# A minibinder for the strand edge and helix of a RusA-like endonuclease

The site on this bacterial Holliday junction resolvase RusA-like endonuclease posed a mixed chemical problem. An exposed strand offered backbone hydrogen bonds, the neighbouring helix presented hydrophobic side chains, and charged residues bordered both. A 67-residue minibinder had to cover the nonpolar surface while leaving the polar groups with partners or with water. All structures and outcomes here came from computational prediction, not from experiments.

Target sequence: MLPFEFIVEGPPVSLQTKNRARLQAWKAKVNAAATSALANGTVAITDEVTFKVTYYYEGDSPDADNIIKPMQDALVGVVYVDDDQVVETSARKRNINGAYKIKGASPVIIEGFLNGVDFLHIKVEEFQHNQELD

Starting binder: QNFDFDFDFANATKEEVEEYALQMAIEFLERTGRLAAEDDGERELAKLYKKFRKLFLKAYKKAKKAQ

Backbone model:
């Protein structure tokens, strides 16, 4: 069932927040978005995975420090059984300021743009064991 | 079924932008299979067109402002 992708409305909550209730609510929101995007009866996988997030935003560049871990943790028990399965992560920000020249956007990403709010696109892929080290 | 948006907003008229939004709304419904899943294809298209139009008119205004 990989690759798996979904969107969730921002803003994300940083791991460093002092507001634990906001952090837990954010994790629950990410969990719910992932669960809703999965086919019924989907079983969490045990394979090693790559976790990729893109934060699509307008206006001032948002703080993206420490946003990966809460989202990664929110997928435990939904996409994978243990966060130790995540062996590669990447995060990027993309300012969308209404100027769209886009190649290769999945329908999931397009739905994010159509919602008209800042959002995160999360993609989980099977880790490729290609013997090359970066 | 990935999508490309490569439209010349700077040199377009507003009417051309709106036509592009309609084309993209139709393509999106076809590629995602939502026309086959819904009897209200016209209503679904109208809703999706309004979303694409809003998205692309924002791009259009920004492109004109940069000129």
């Amino acid at each position: 069932m990989l690759p798996f992708e979904f969107i969730v409305e921002g803003p994300p909550v940083s791991l460093q927040t002092k507001n634990r209730a906001r952090l837990q609510a954010w994790k629950a929101k990410v969990n719910a978005a992932a669960t809703s995007a999965l086919a019924n009866g989907t079983v969490a996988i045990t394979d090693e995975v790559t976790f990729k997030v893109t934060y699509y935003y307008e206006g001032d560049s948002p703080d993206a420090d420490n946003i990966i871990k809460p989202m990664q943790d929110a997928l435990v028990g939904v996409v994978y059984v243990d966060d130790d399965q995540v062996v590669e992560t990447s995060a990027r920000k993309r300012n969308i300021n209404g100027a769209y020249k886009i190649k290769g956007a999945s329908p999931v990403i397009i739905e994010g743009f159509l919602n008209g709010v800042d959002f995160l696109h999360i993609k989980v892929e099977e880790f490729q064991h290609n013997q090359e080290l970066d | 079924q990935n999508f490309d948006f490569d439209f010349d907003f700077a040199n377009a008229t507003k009417e051309e932008v709106e036509e592009y939004a309609l084309q993209m709304a139709i393509e999106f419904l076809e590629r995602t299979g939502r026309l086959a899943a819904e009897d209200d294809g016209e209503r679904e298209l109208a809703k999706l067109y309004k979303k694409f139009r809003k998205l692309f008119l924002k791009a259009y205004k920004k492109a004109k402002k940069a000129q």

In the starting model, binder Phe3 and Phe5 paired their backbones with the target strand spanning Ile102 to Ala105. Binder Phe28, Phe52 and Leu55 lay against the target helix that carries Pro107, Ile110, Phe113 and Leu114. Each design was made from, and compared with, the best one so far, called the parent.

## The ends of the helical contact

In the K51R design, the predicted interaction with the target was strengthened. Lys51, on the binder's second helix, had only rested against target Leu114. Arg51 kept that contact and added a salt bridge to target Glu111 and a hydrogen bond to target Asn115. Its broad guanidinium group can donate hydrogen bonds in several directions, which probably suited this pair of polar neighbours. The design became the parent.

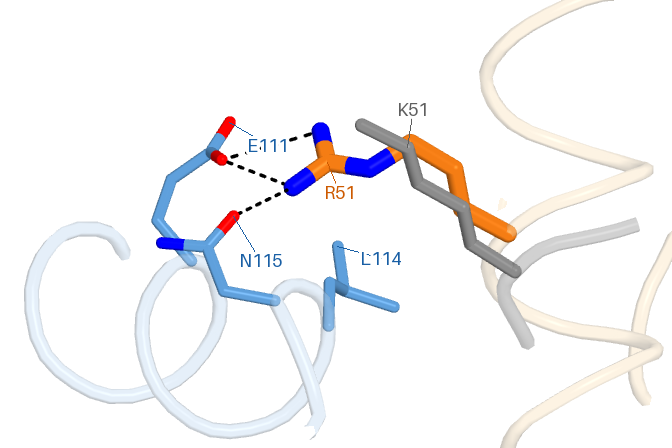
K51R beside target Glu111, Leu114 and Asn115, with the old side chain in gray, the new one in orange and target residues in blue. Throughout, dashed lines are the polar contacts of just the one model drawn; the text follows the consensus of the predictions, so the two can differ.

Engineered into the parent, the A59M mutation tightened predicted binding. Further along the same helix, Ala59 had touched target Tyr100, whereas Met59 reached both Ala99 and Tyr100. The long, flexible, nonpolar side chain plausibly covered this target loop better than a methyl group could. Elsewhere, binder Asp6 gained packing and a salt bridge with target Lys101, while binder Phe28 and Lys62 lost touch with target Glu111 and Asn97, respectively. Met59 was carried forward with Arg51.

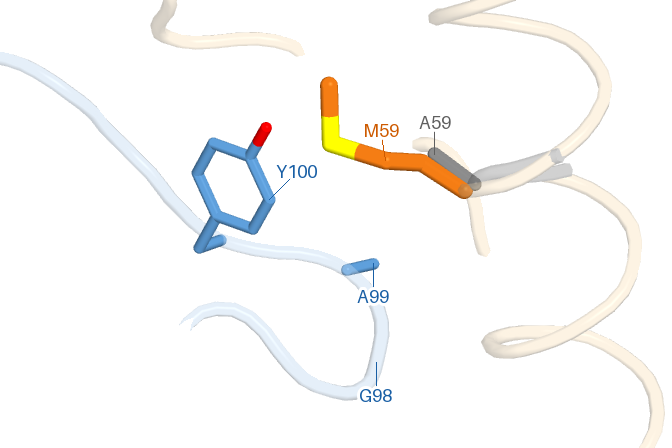
A59M with target Gly98, Ala99 and Tyr100.

## The paired strand and its flanks

The outcome of F3D was a large predicted loss of binding. Phe3, in the binder's strand, had made backbone hydrogen bonds with target Gly104 and Ala105 while its ring lay on Pro107 and Ile110. The mutant could not be placed reliably on the target, so its contacts were unknown. Aspartate presumably removed the hydrophobic cover and put a charge where shedding water would be costly.

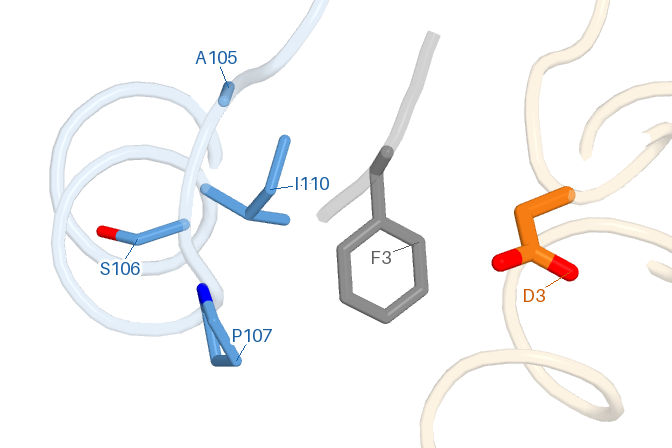
F3D laid onto the parent's pose, with target Ala105, Ser106, Pro107 and Ile110.

The combination of D4T, D6V and R34G was flagged for a large predicted affinity loss. Thr4 kept the contacts that Asp4 had made with target Lys103 and Gly104. Val6 still touched target Lys101 but could not form the salt bridge, and Gly34 gave up the bridge from a binder loop to target Glu111. Binder Met59 also slipped off target Tyr100. The missing charge pairs were a likely cause, although no mutation was isolated.

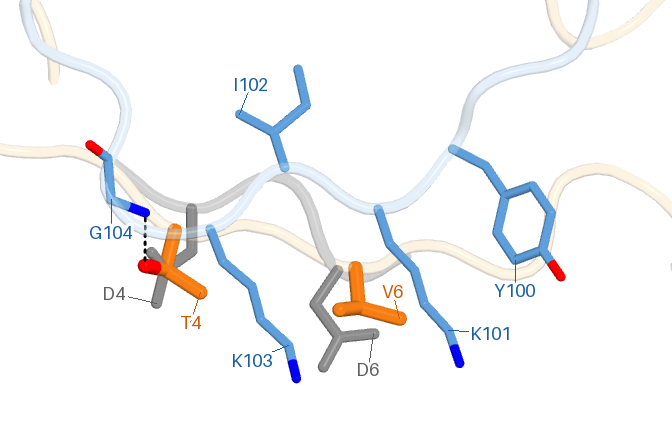
D4T and D6V along target Tyr100, Lys101, Ile102, Lys103 and Gly104.

In the design with N2H, F52L and M59Q, the modelled interaction was greatly weakened. In the parent, Asn2 had met target Gly104 and Ala105, Phe52 had covered Ile110 and Leu114, and Met59 had lain on Ala99 and Tyr100. No dependable arrangement emerged for the mutant. A smaller side chain at 52 or a more polar one at 59 could have eroded the packing, and His2 may also have contributed.

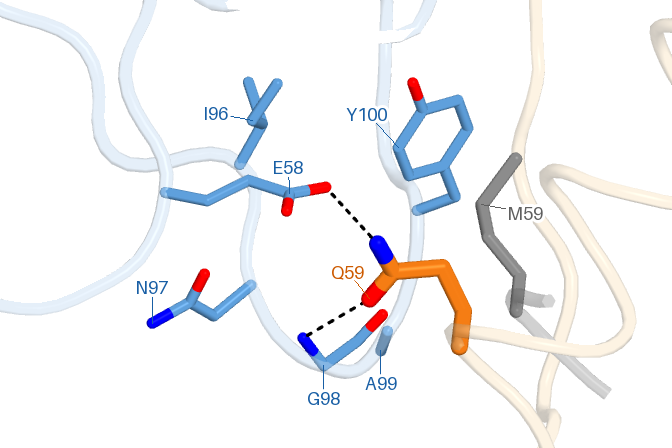
M59Q among target Glu58, Ile96, Asn97, Gly98, Ala99 and Tyr100.

## The helical face and its surroundings

Introduced into the parent, the K62A mutation preserved predicted binding. Near the end of the second helix, Ala62 touched target Gly98 just as Lys62 had, suggesting that this contact needed neither length nor charge. The parent was kept.

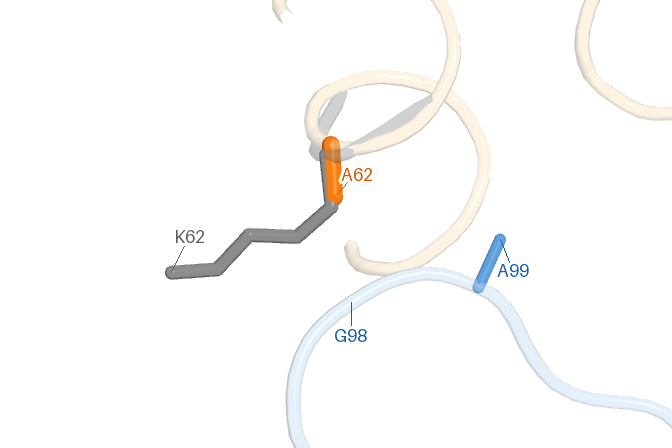
K62A next to target Gly98 and Ala99.

The outcome of K54R was no real change in computed binding, and the mutation was not retained. Neither residue at this second-helix position made lasting contact with the target. Unlike Arg51, this arginine apparently had no partner within reach.

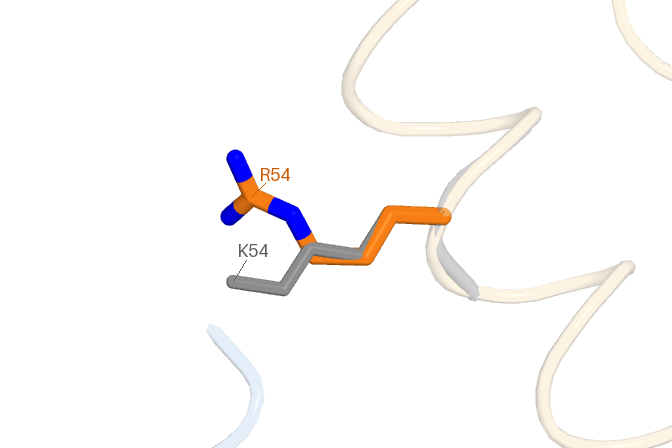
K54R, with no target residue close enough to be drawn.

Together, R51I, L55I and A63Y were flagged for a steep fall in predicted affinity. Arg51 had engaged target Glu111, Leu114 and Asn115, Leu55 had leaned on Phe113, and Ala63 had only grazed Ala99. The mutant's position on the target was uncertain. Isoleucine cannot supply arginine's polar bonds, and its branch near the backbone is less favorable in a helix. Tyrosine may also have crowded the target loop, but these effects could not be separated.

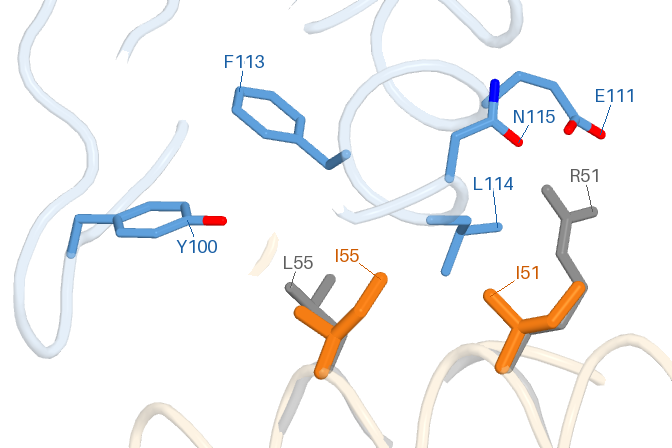
R51I and L55I laid onto the parent's pose, with target Tyr100, Glu111, Phe113, Leu114 and Asn115.

In the D39S design, the predicted interaction was preserved. This binder loop position had no persistent target contact as either aspartate or serine, which probably explained why removing the charge mattered so little. The parent stayed in place.

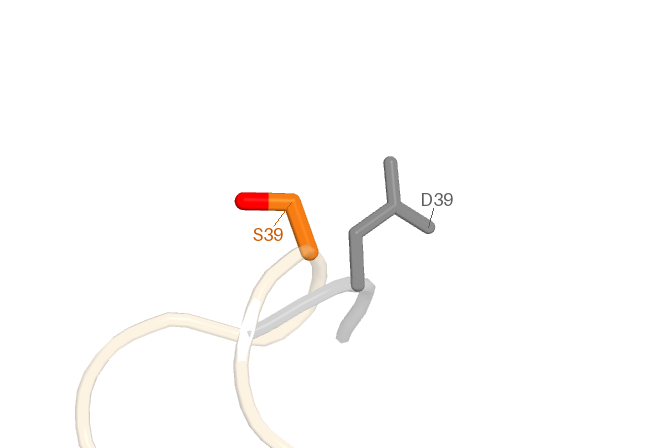
D39S, with no target residue near enough to show.

Engineered into the parent together, L22K, R51K and M59A sharply loosened modelled binding. Lys51 kept target Leu114 but lost Glu111 and Asn115, while Ala59 kept Tyr100 but lost Ala99. The salt bridge from binder Asp6 to target Lys101 also disappeared. The loss was consistent with undoing both earlier gains. Position 22, in the first helix, had no stable target contact before or after, though a lysine there might have disturbed the binder's own fold.

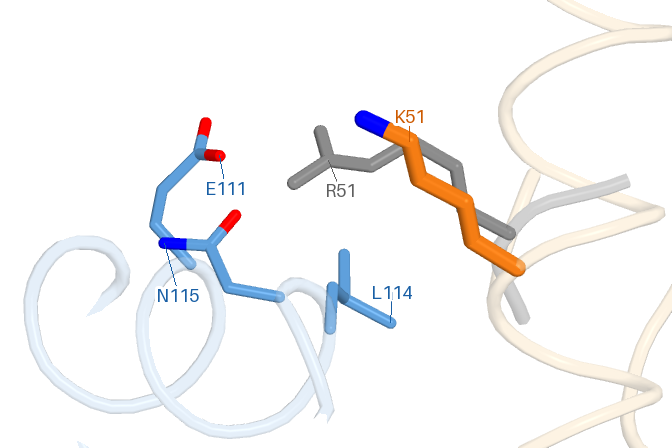
R51K beside target Glu111, Leu114 and Asn115.

The outcome of K62Q was essentially unchanged predicted binding, and it was not carried forward. Glutamine rested on target Gly98 as lysine and alanine had, further evidence that this position was tolerant.

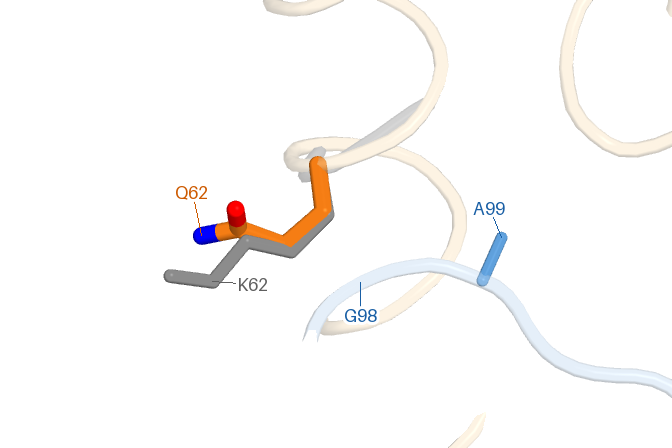
K62Q next to target Gly98 and Ala99.

E30I was flagged as about neutral for predicted affinity, leaving the parent in place. Neither glutamate nor isoleucine at this first-helix position engaged the target steadily. Binder Phe28 regained contact with target Glu111, as it had with K54R and D39S, each time without evident benefit.

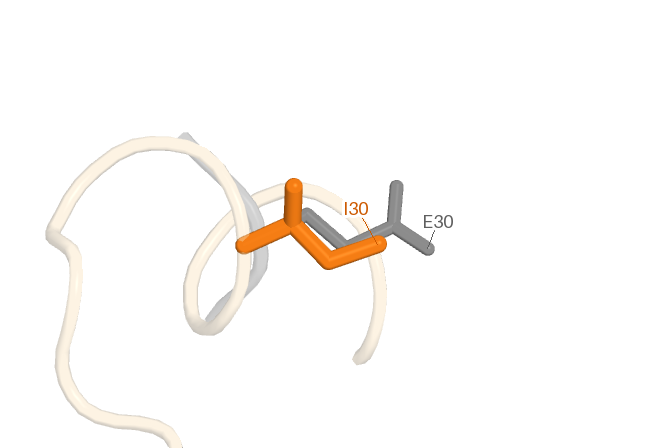
E30I, with no target residue within drawing distance.

## The aromatic contacts and the strand beside them

In the design with D6A, F52Y and L55A, the computed interaction was much weaker. Asp6 had paired with target Lys101, Phe52 had covered Ile110 and Leu114, and Leu55 had met Phe113. The new complex was too uncertain for contacts to be read. The alanines removed a charge and some nonpolar bulk, and tyrosine brought a hydroxyl toward a hydrophobic patch. Any of these changes might have been responsible.

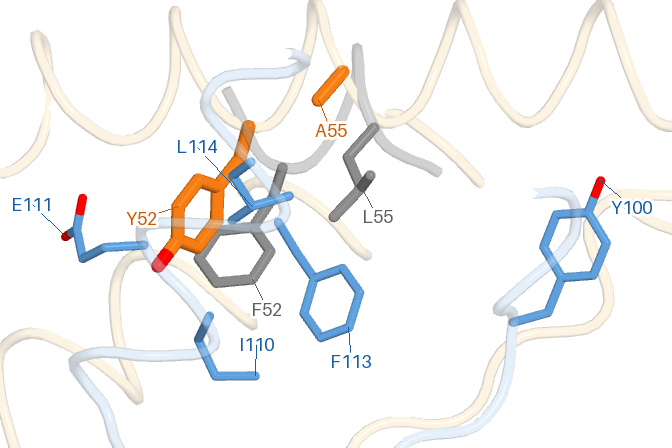
F52Y and L55A with target Tyr100, Ile110, Glu111, Phe113 and Leu114.

Built into the parent, D4Y, D6W and F28I greatly loosened predicted binding. Tyr4 and Trp6 still lay against target Lys103 and Lys101, but the hydrogen bond to Gly104 and the salt bridge to Lys101 were gone. Ile28 lost the hold that Phe28 had on target Pro107 and Ile110. Binder Phe3, Thr32 and Arg34 also parted from target Ile110, Pro107 and Glu111, respectively. Added aromatic bulk along the strand apparently could not make up for these losses.

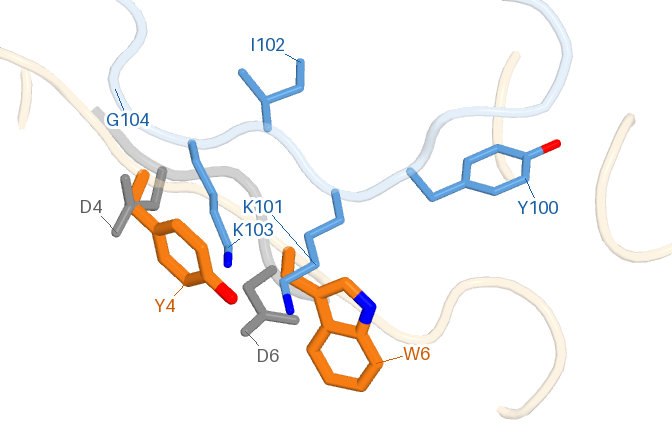
D4Y and D6W along target Tyr100, Lys101, Ile102, Lys103 and Gly104.

The outcome of D4N, F28N and R51I was a large loss of predicted binding, with no trustworthy placement of the binder. Asp4 had contacted target Lys103 and Gly104, and asparagine was a conservative replacement. The other changes were harsher: a polar amide replaced the ring that had covered target Pro107 and Ile110, and isoleucine replaced the partner of target Glu111 and Asn115.

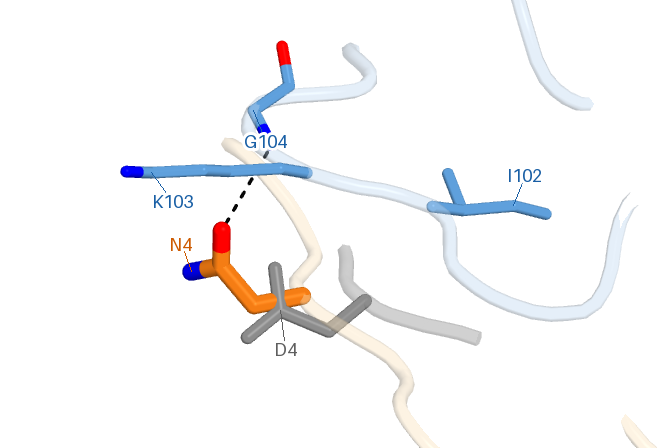
D4N with target Ile102, Lys103 and Gly104.

On its own, D4N was flagged as making little difference to predicted affinity, and it was not adopted. Asn4 kept the hydrogen bond to the backbone of target Gly104 but no longer touched Lys103. Binder Asn2 lost its hydrogen bond to Gly104, and binder Asp6 its packing against Lys101. The charge at position 4 therefore seemed dispensable, which pointed to F28N, R51I or both in the preceding loss.

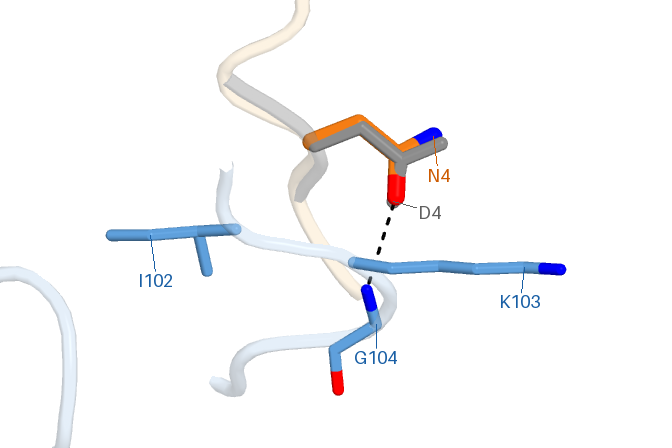
D4N beside target Ile102, Lys103 and Gly104.

In the design with F5Y, K61R and K62A, the predicted interaction was strengthened. Tyr5 kept the backbone pairing of Phe5 with target Ile102 and its packing against Ile102 and Ile110. On the second helix, Arg61 had no lasting target contact, like Lys61 before it, and Ala62 still touched target Gly98. Binder Leu55 gained contact with target Leu114, but the mutated residues' own contacts did not explain the gain. K62A alone had been neutral, and neither of the other mutations was tested separately. All three were carried forward.

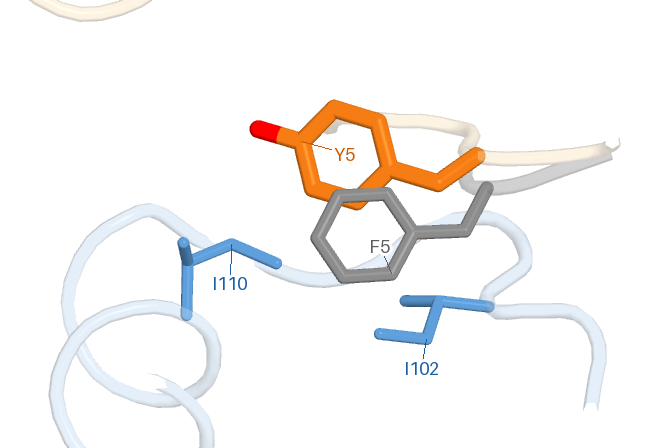
F5Y with target Ile102 and Ile110.

## The whole interface

That design was the best overall, carrying F5Y, K51R, A59M, K61R and K62A. It was predicted to bind far better than the starting binder, and its interface was modelled with confidence.

Final binder: QNFDYDFDFANATKEEVEEYALQMAIEFLERTGRLAAEDDGERELAKLYKRFRKLFLKMYRAAKKAQ

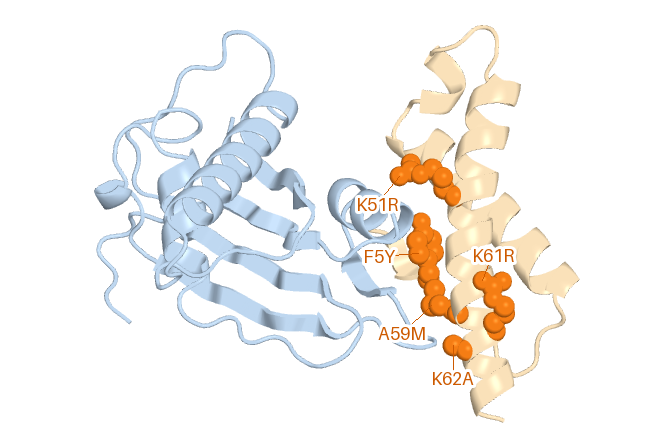
The final complex, with the target in pale blue, the binder in pale orange and side chains that differ from the start as orange spheres.

The predictions favored a binder strand paired with target Ile102, Gly104 and Ala105, bearing phenylalanine at position 3 and an aromatic ring at position 5. Binder Phe28, Phe52 and Leu55 completed the hydrophobic cover over the target helix, although they were only ever mutated in combinations. The clearest gains came from arginine at 51, reaching target Glu111 and Asn115, and methionine at 59, covering target Ala99 and Tyr100.

Around that core, the favored designs kept a hydrogen-bonding residue at position 4 and complementary charges: binder Asp6 with target Lys101, binder Arg34 with target Glu111, and binder Lys58 with target Glu58. Binder positions 30, 39, 54 and 62 tolerated the substitutions tried. The predictions argued against aspartate at position 3, and against combinations that stripped away the flanking salt bridges or made the hydrophobic contacts smaller or more polar.